Designing a nanobody against a Vibrio MarR family transcriptional regulator

Target sequence: MIFDIWGKLNDLERSEKTVLGWLASNASSGSWLCSFKQKQVMEELGYTQATVSRAVTKLRELGYVQGKTRISTLFVDFDRLEALRNDE

Starting nanobody, numbered sequentially along the chain: QVQLQESGGGLVQAGSSLRLACAATGSSSKINTWGWYRQAPGKQRGMVAIIFDDDTAVYADSVKGRFTISRDNAKNTVYLQMNSLKPEDTATYYCHALIYEDDDDYDEPSEYWGQGTQVTVSS

Co-folded model of the target and the binder:
Amino acid sequence: MIFDIWGKLNDLERSEKTVLGWLASNASSGSWLCSFKQKQVMEELGYTQATVSRAVTKLRELGYVQGKTRISTLFVDFDRLEALRNDE
Amino acid sequence: QVQLQESGGGLVQAGSSLRLACAATGSSSKINTWGWYRQAPGKQRGMVAIIFDDDTAVYADSVKGRFTISRDNAKNTVYLQMNSLKPEDTATYYCHALIYEDDDDYDEPSEYWGQGTQVTVSS
Repeated sequence: MIFDIWGKLNDLERSEKTVLGWLASNASSGSWLCSFKQKQVMEELGYTQATVSRAVTKLRELGYVQGKTRISTLFVDFDRLEALRNDE
Repeated sequence: QVQLQESGGGLVQAGSSLRLACAATGSSSKINTWGWYRQAPGKQRGMVAIIFDDDTAVYADSVKGRFTISRDNAKNTVYLQMNSLKPEDTATYYCHALIYEDDDDYDEPSEYWGQGTQVTVSS
């Protein structure tokens, strides 16, 4: 979950933070890859496909996630999230 | 039932190169995403490199420019070329594979891990 660093994600809009939180919660603890379908994210978060797609693009541009969405597999950069958590 | 077999680990001096390989065997091995991960004693397992089905690769910052991930689809094998090795690269290296059984976007992929191969870099 990213609730403890929510306020430190100043480069993200609410929908982008929410998508990041979903990806982080659904990432494999061993590989940190999140494999997902956009429809699953849309249904669980109540967002349109366009909103999910733009959020993932922004997260990738900013370096929170890496990879391609063609097969809906992303690497979630937990080291970057932990750096924010420890930036006090 | 896919199985991953790593090879190529060993003890080397700093500045040396090693090439790791990981071969997949099993009934239907349509591997879409390969990865190399490493874990040193007392540390969490970390991503080293990932190669996606379009040959796009991502790397940990600590290995960028020194390590190269590649694959040979005909041999169902992923490689990690490790150049300019440092003592900090000492770890157990794990192969990882992610498989989508069909191009259907609603199926959850299967993850597979190798048993690990030891890489030790002495100063």

All structures and binding effects here are computed predictions, and none was measured in an experiment.

1. Problem: With the starting nanobody as the baseline, what do I50L, F52N and V58F in CDR2 do? Solution: The candidate is predicted to bind much more weakly. In the baseline, Ile50 rests on target Phe75, Phe52 on target Gly67 and Thr73, and Val58 on target Gln66. The new complex cannot be modelled reliably. Losing the ring at position 52 may matter, but no change is isolated.

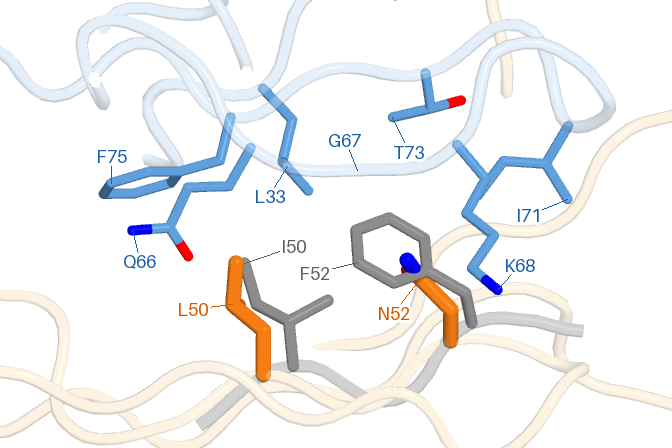
F52N and I50L near target Gly67, Thr73 and Phe75, with old side chains gray, new ones orange and target residues blue. Here and below, any dashes link polar atoms that lie close in one sampled model; the text goes by what most predictions agree on, which may be fewer bonds.

2. Problem: How do D54Y in CDR2 and H96Q in CDR3 fare? Solution: They are predicted to be very harmful. Asp54 forms a salt bridge with target Lys68, which a neutral tyrosine cannot reproduce, and His96 lies against target Ser31. The candidate's placement is uncertain, so either change could be responsible.

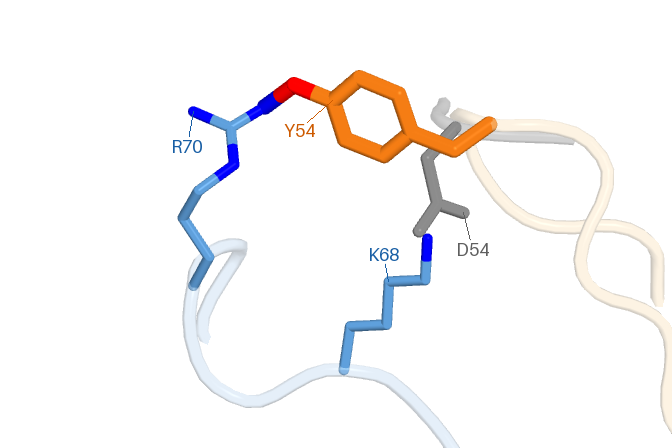
D54Y beside target Lys68 and Arg70.

3. Problem: What follows from N32H, I50K and P109I, one in each CDR? Solution: Much weaker binding is predicted, with no dependable model of the complex. In the baseline, Asn32 has no stable contact and Pro109 meets target Ser35. Lys50 brings a charge to where isoleucine covers target Phe75, plausibly a poor match for that nonpolar ring.

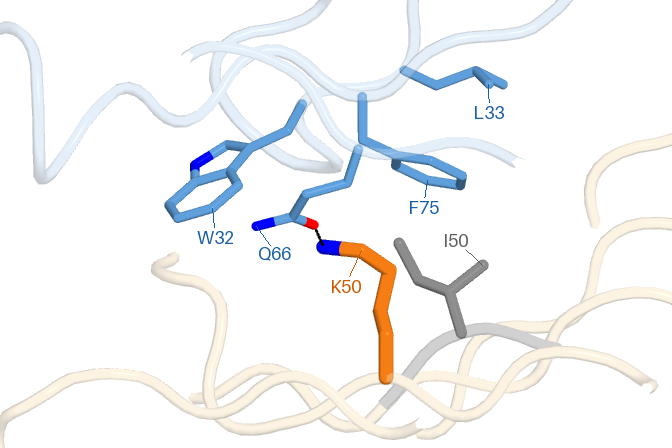
I50K near target Trp32, Leu33 and Phe75.

4. Problem: What happens with I50G, D53Y and D54E in CDR2? Solution: This candidate is predicted to bind far more weakly. Glycine removes the side chain that meets target Phe75, while the other changes alter residues touching target Ile71 and Lys68. Without a trustworthy bound structure, the new contacts are unknown.

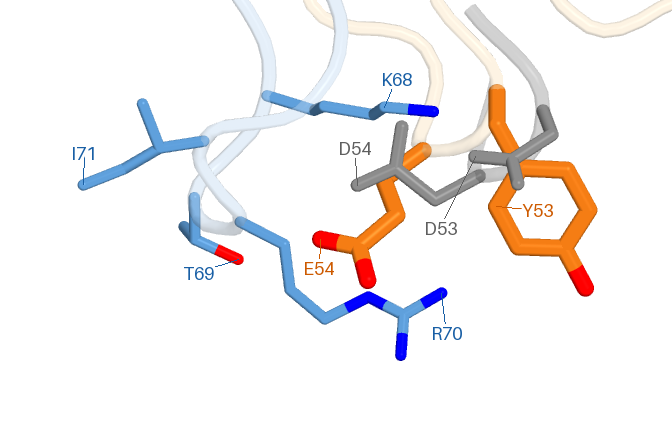
D54E and D53Y near target Lys68, Arg70 and Ile71.

5. Problem: What if I50E in CDR2 accompanies Y100H and Y106F in CDR3? Solution: The combination is predicted to be strongly harmful. In the baseline, Tyr100 hydrogen-bonds to target Ser35 and Thr73, and Tyr106 leans on target Lys37. A charged Glu50 beside target Phe75 may be costly, though the candidate cannot be placed well enough to tell.

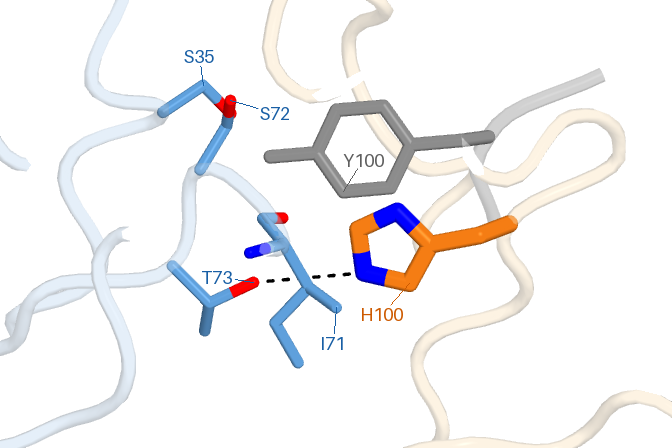
Y100H beside target Ser35 and Thr73.

6. Problem: Does D107G in CDR3 alter binding? Solution: It is predicted to be harmless but brings no gain, so the baseline stays. Asp107 only grazes target Lys37, and glycine makes no lasting contact. There seems to be little to lose here.

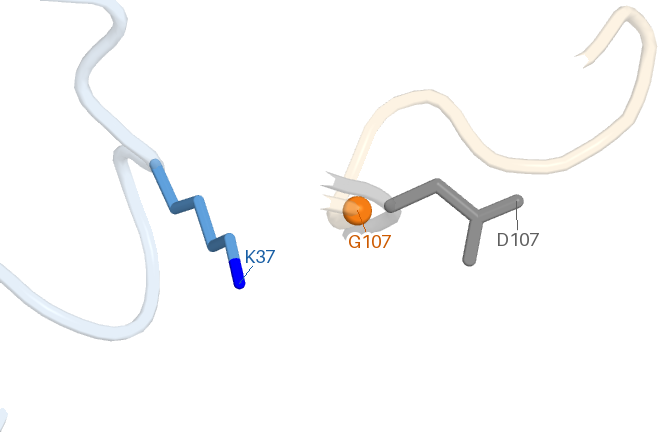
D107G near target Lys37.

7. Problem: What is the effect of L98S and Y100L in CDR3? Solution: Predicted binding is about the same, and neither change is kept. Ser98 gives up leucine's contact with target Leu33. Leu100 loses the hydrogen bonds to target Ser35 and Thr73 and merely brushes the serine. The contacts do not explain why these losses are tolerated.

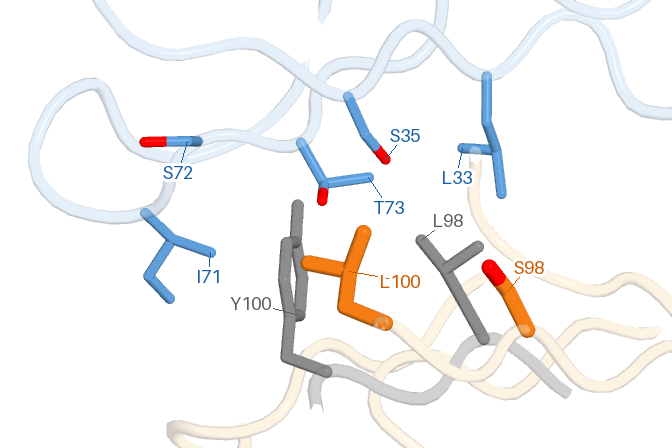
Y100L and L98S near target Leu33, Ser35 and Thr73.

8. Problem: How does I50P in CDR2 fare by itself? Solution: The nanobody is predicted to bind more weakly. Ile50 sits against target Phe75, whereas the proline version has no well-defined binding position. Proline offers less nonpolar reach and lacks a backbone NH, so it may disturb both the contact and the local fold.

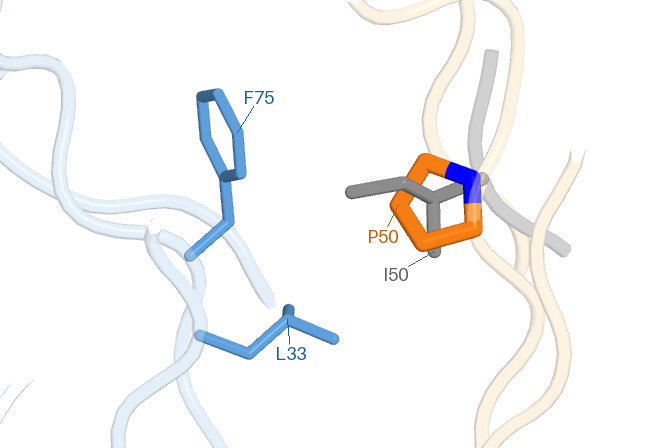
I50P beside target Leu33 and Phe75.

9. Problem: What do S29L, T56L and Y106R, one in each CDR, do together? Solution: The candidate is predicted to bind more tightly and becomes the baseline. Leu56 lies against target Gly67, whereas threonine touched target Lys68. Position 29 still has no steady partner, and Arg106 loses tyrosine's contact with target Lys37. Binder Asn32 gains a hydrogen bond to target Thr73, while binder Tyr100 loses its bonds to target Ser35 and Thr73. Leucine may cover the exposed backbone at glycine well, but its share of the gain is unknown.

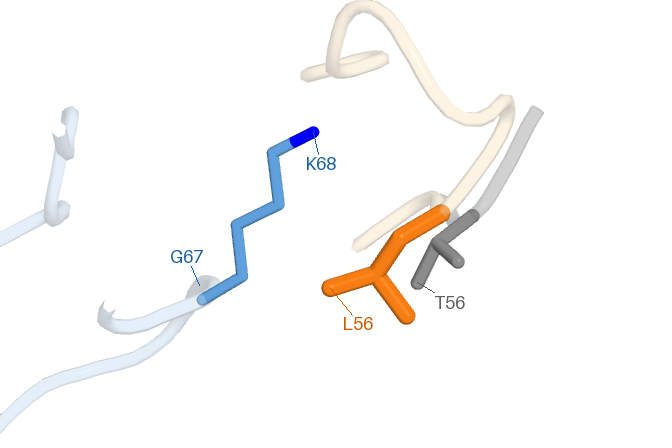
T56L beside target Gly67 and Lys68.

10. Problem: What comes of I50H and V58Q in CDR2 with H96Y in CDR3? Solution: They are predicted to be harmful. His50 still meets target Phe75, Gln58 still meets target Gln66, and Tyr96 reaches target Phe75 as well as Ser31. However, the nanobody shifts: its Met47 leaves target Phe75, its Asn32 loses the bond to target Thr73, and its Tyr37 switches its hydrogen bond from the backbone of target Ser31 to that of Trp32. The new rings may crowd this patch.

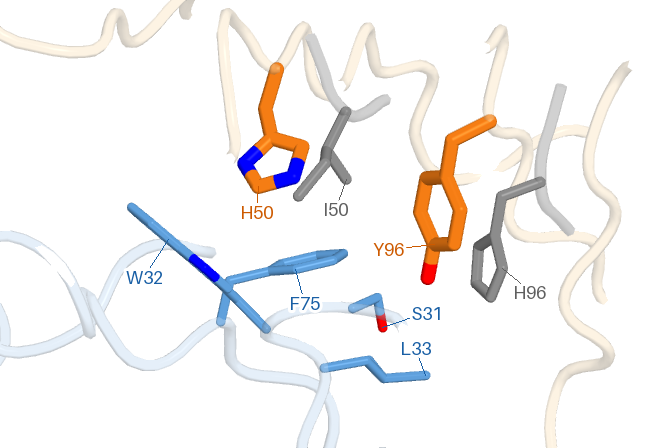
H96Y and I50H near target Ser31, Trp32 and Phe75.

11. Problem: How does binding respond to F52S and V58P in CDR2? Solution: It is predicted to be much weaker, and no reliable complex emerges. The baseline's Phe52 spans target Leu33, Gly67 and Thr73, a surface serine is probably too small to cover. Proline replaces the valine touching target Gln66 and may also strain the backbone.

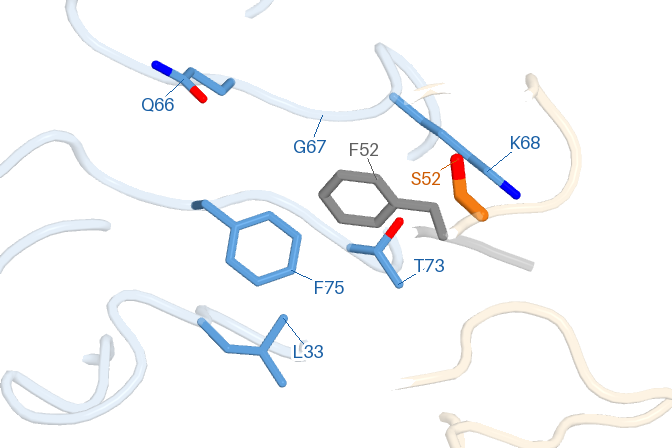
F52S near target Leu33, Gly67 and Thr73.

12. Problem: What does T33I in CDR1 do? Solution: This change is predicted to be helpful and joins the baseline. Binder Thr33 only skims target Leu33 and Thr73, but isoleucine settles against Thr73. Similarly branched, yet larger and nonpolar, it probably fills the space better. Target Thr73 also regains its hydrogen bond with binder Tyr100 while losing binder Asn32 and Phe52 as partners. In CDR3, Asp105 gains a salt bridge to target Lys37, and Asp107 reaches target Phe36.

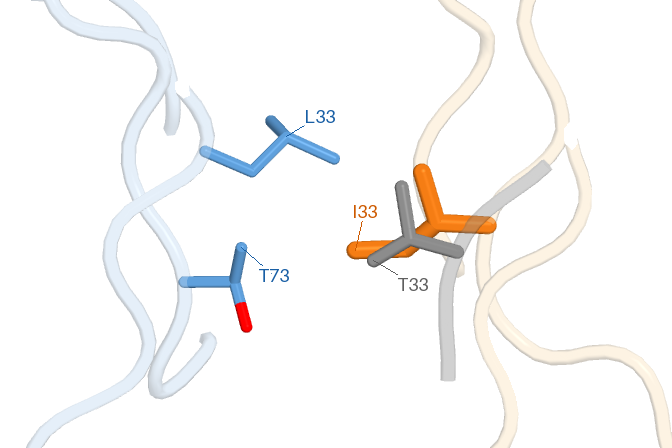
T33I beside target Leu33 and Thr73.

13. Problem: What about D53Y and V58Q in CDR2 with R106H in CDR3? Solution: The candidate is predicted to bind far more weakly. Position 53 still hardly reaches target Ile71, and position 58 stays on target Gln66. His106 lacks the contact that the baseline's Arg106 now makes with target Ser72, and binder Asp107 leaves target Phe36. A looser CDR3 may contribute, though these losses hardly explain so large a drop.

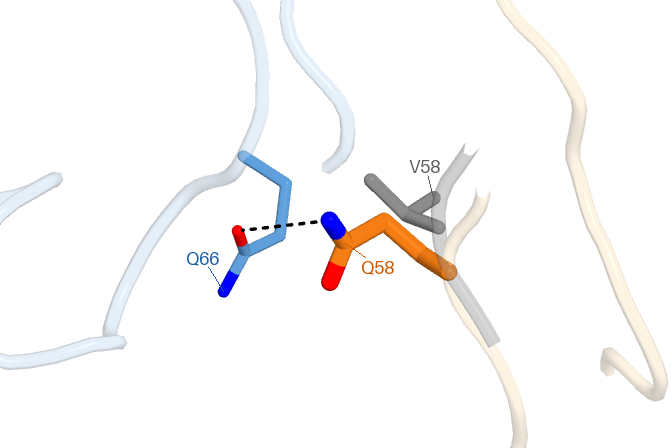
V58Q beside target Gln66.

14. Problem: What does D107G do in the present baseline? Solution: This time it is predicted to be harmful. Asp107 now rests against target Phe36 and Lys37. Glycine gives up both, and the salt bridge from binder Asp105 to target Lys37 disappears too. A change tolerated earlier apparently becomes costly once the residue joins the interface.

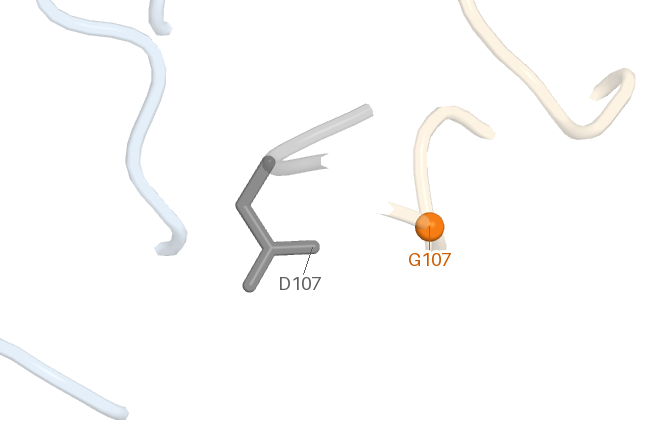
D107G, with the previous binder superimposed on the new pose.

15. Problem: How do D103E and E108K in CDR3 fare? Solution: Tighter binding is predicted, and both enter the baseline. Neither position makes a lasting target contact before or after. Binder Asp54 stops packing against target Lys68 but keeps their salt bridge, so the contacts do not explain the gain. Lys108 might ease repulsion within this very acidic loop.

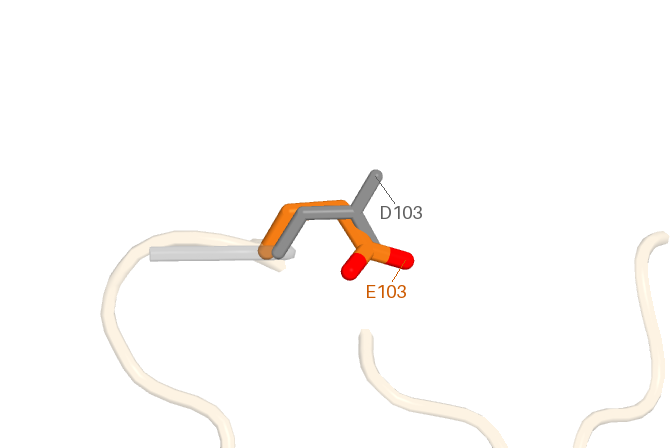
D103E, with no target residue near enough to show.

16. Problem: What results from R106G and D107Y in CDR3? Solution: The pair is predicted to be harmful. Tyr107 keeps aspartate's contacts with target Phe36 and Lys37 and adds target Ser35 and Ser72. Gly106, however, loses arginine's hydrogen bond to the backbone of target Ile71 and its contact with Ser72. Binder Asp105 also loses its salt bridge. Broader packing apparently does not make up for these losses.

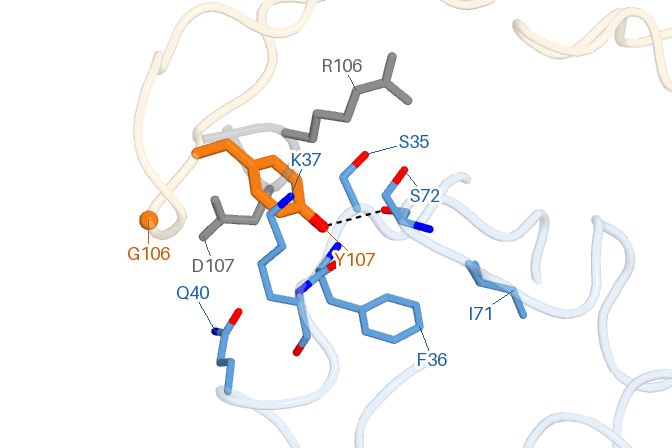
D107Y and R106G near target Phe36, Lys37, Ile71 and Ser72.

17. Problem: And what does D107Y do alone? Solution: This candidate is also predicted to bind more weakly. Tyrosine touches target Phe36 and Lys37 just as aspartate does, so the contacts give no clear reason. A small, negative side chain may suit the neighbourhood of that lysine better.

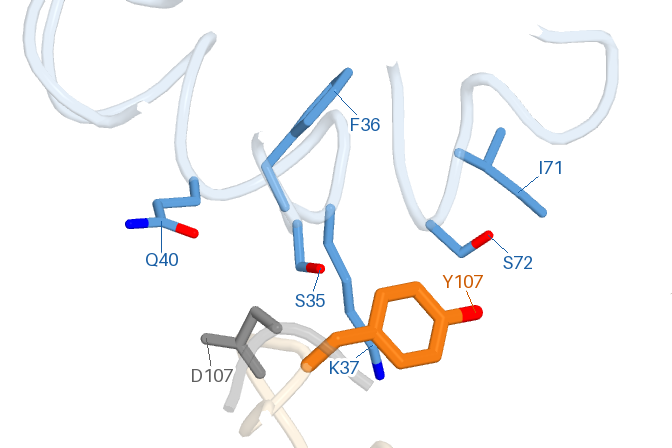
D107Y beside target Phe36 and Lys37.

18. Problem: Does D54E in CDR2 make a difference? Solution: The change is predicted to be harmless, and the baseline is retained. Asp54 forms a salt bridge with target Lys68 and touches target Ile71, while the longer glutamate only grazes the lysine. A new salt bridge between binder Asp107 and target Lys37 may compensate.

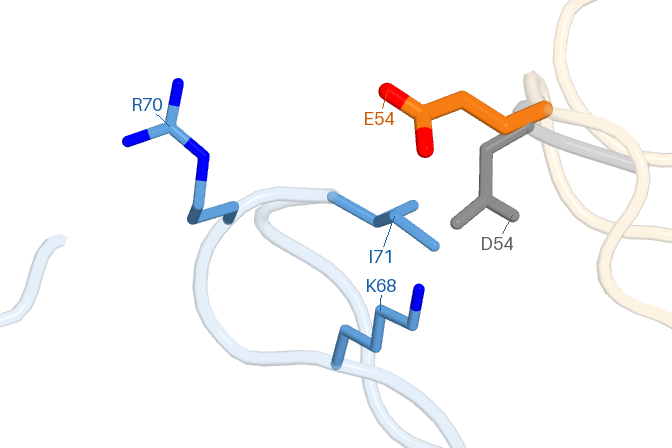
D54E near target Lys68, Arg70 and Ile71.

19. Problem: What happens with F52I in CDR2 plus D105L and D107T in CDR3? Solution: Together they are predicted to weaken binding. Ile52 touches target Gln66 instead of Gly67. Leu105 trades the salt bridge to target Lys37 for contact with target Ile71 and backbone hydrogen bonds to target Ser72. Thr107 loses target Phe36, and binder Arg106 leaves target Ser72. Target Arg70 gains a salt bridge with binder Asp53 but also lies near the like-charged binder Lys30. Removing the acids around target Lys37 is one plausible cost.

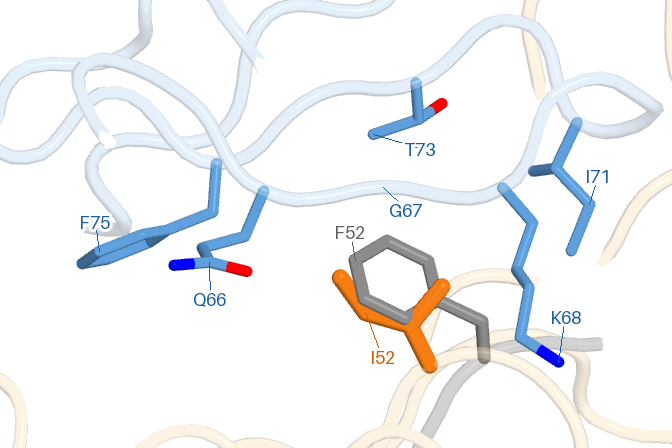
F52I near target Gln66, Gly67 and Thr73.

The best design is candidate 15, which carries S29L, T33I, T56L, D103E, Y106R and E108K. It is predicted to bind much more tightly than the starting nanobody, and its interface is modelled with confidence.

Final sequence: QVQLQESGGGLVQAGSSLRLACAATGSSLKINIWGWYRQAPGKQRGMVAIIFDDDLAVYADSVKGRFTISRDNAKNTVYLQMNSLKPEDTATYYCHALIYEDEDDRDKPSEYWGQGTQVTVSS

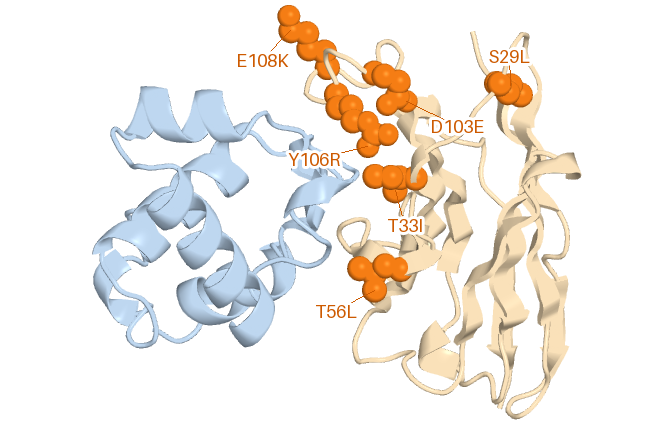
The final complex, with the target pale blue, the binder pale orange and side chains that differ from the start as orange spheres.

The predictions favor nonpolar cover for target Gly67, Thr73 and Phe75, supplied by binder Ile33, Met47, Ile50, Phe52 and Leu56. Of these, only Ile33 is shown to be an improvement by a change made alone. They also favor acids facing the target's lysines: binder Asp54 at target Lys68, and binder Asp105 and Asp107 at target Lys37. Hydrogen bonds complete the modelled interface, from binder Tyr37 and Glu111 around target Ser31, and from binder Tyr100 and Arg106 to the backbone of target Ile71.

The predictions argue against replacing Ile50 or Phe52, since every such candidate fares worse, although most carry other changes too. Once CDR3 lies against target Phe36 and Lys37, they also disfavor glycine or tyrosine at position 107 and combinations that remove Arg106 or the Asp105 salt bridge, even when new contacts form in exchange.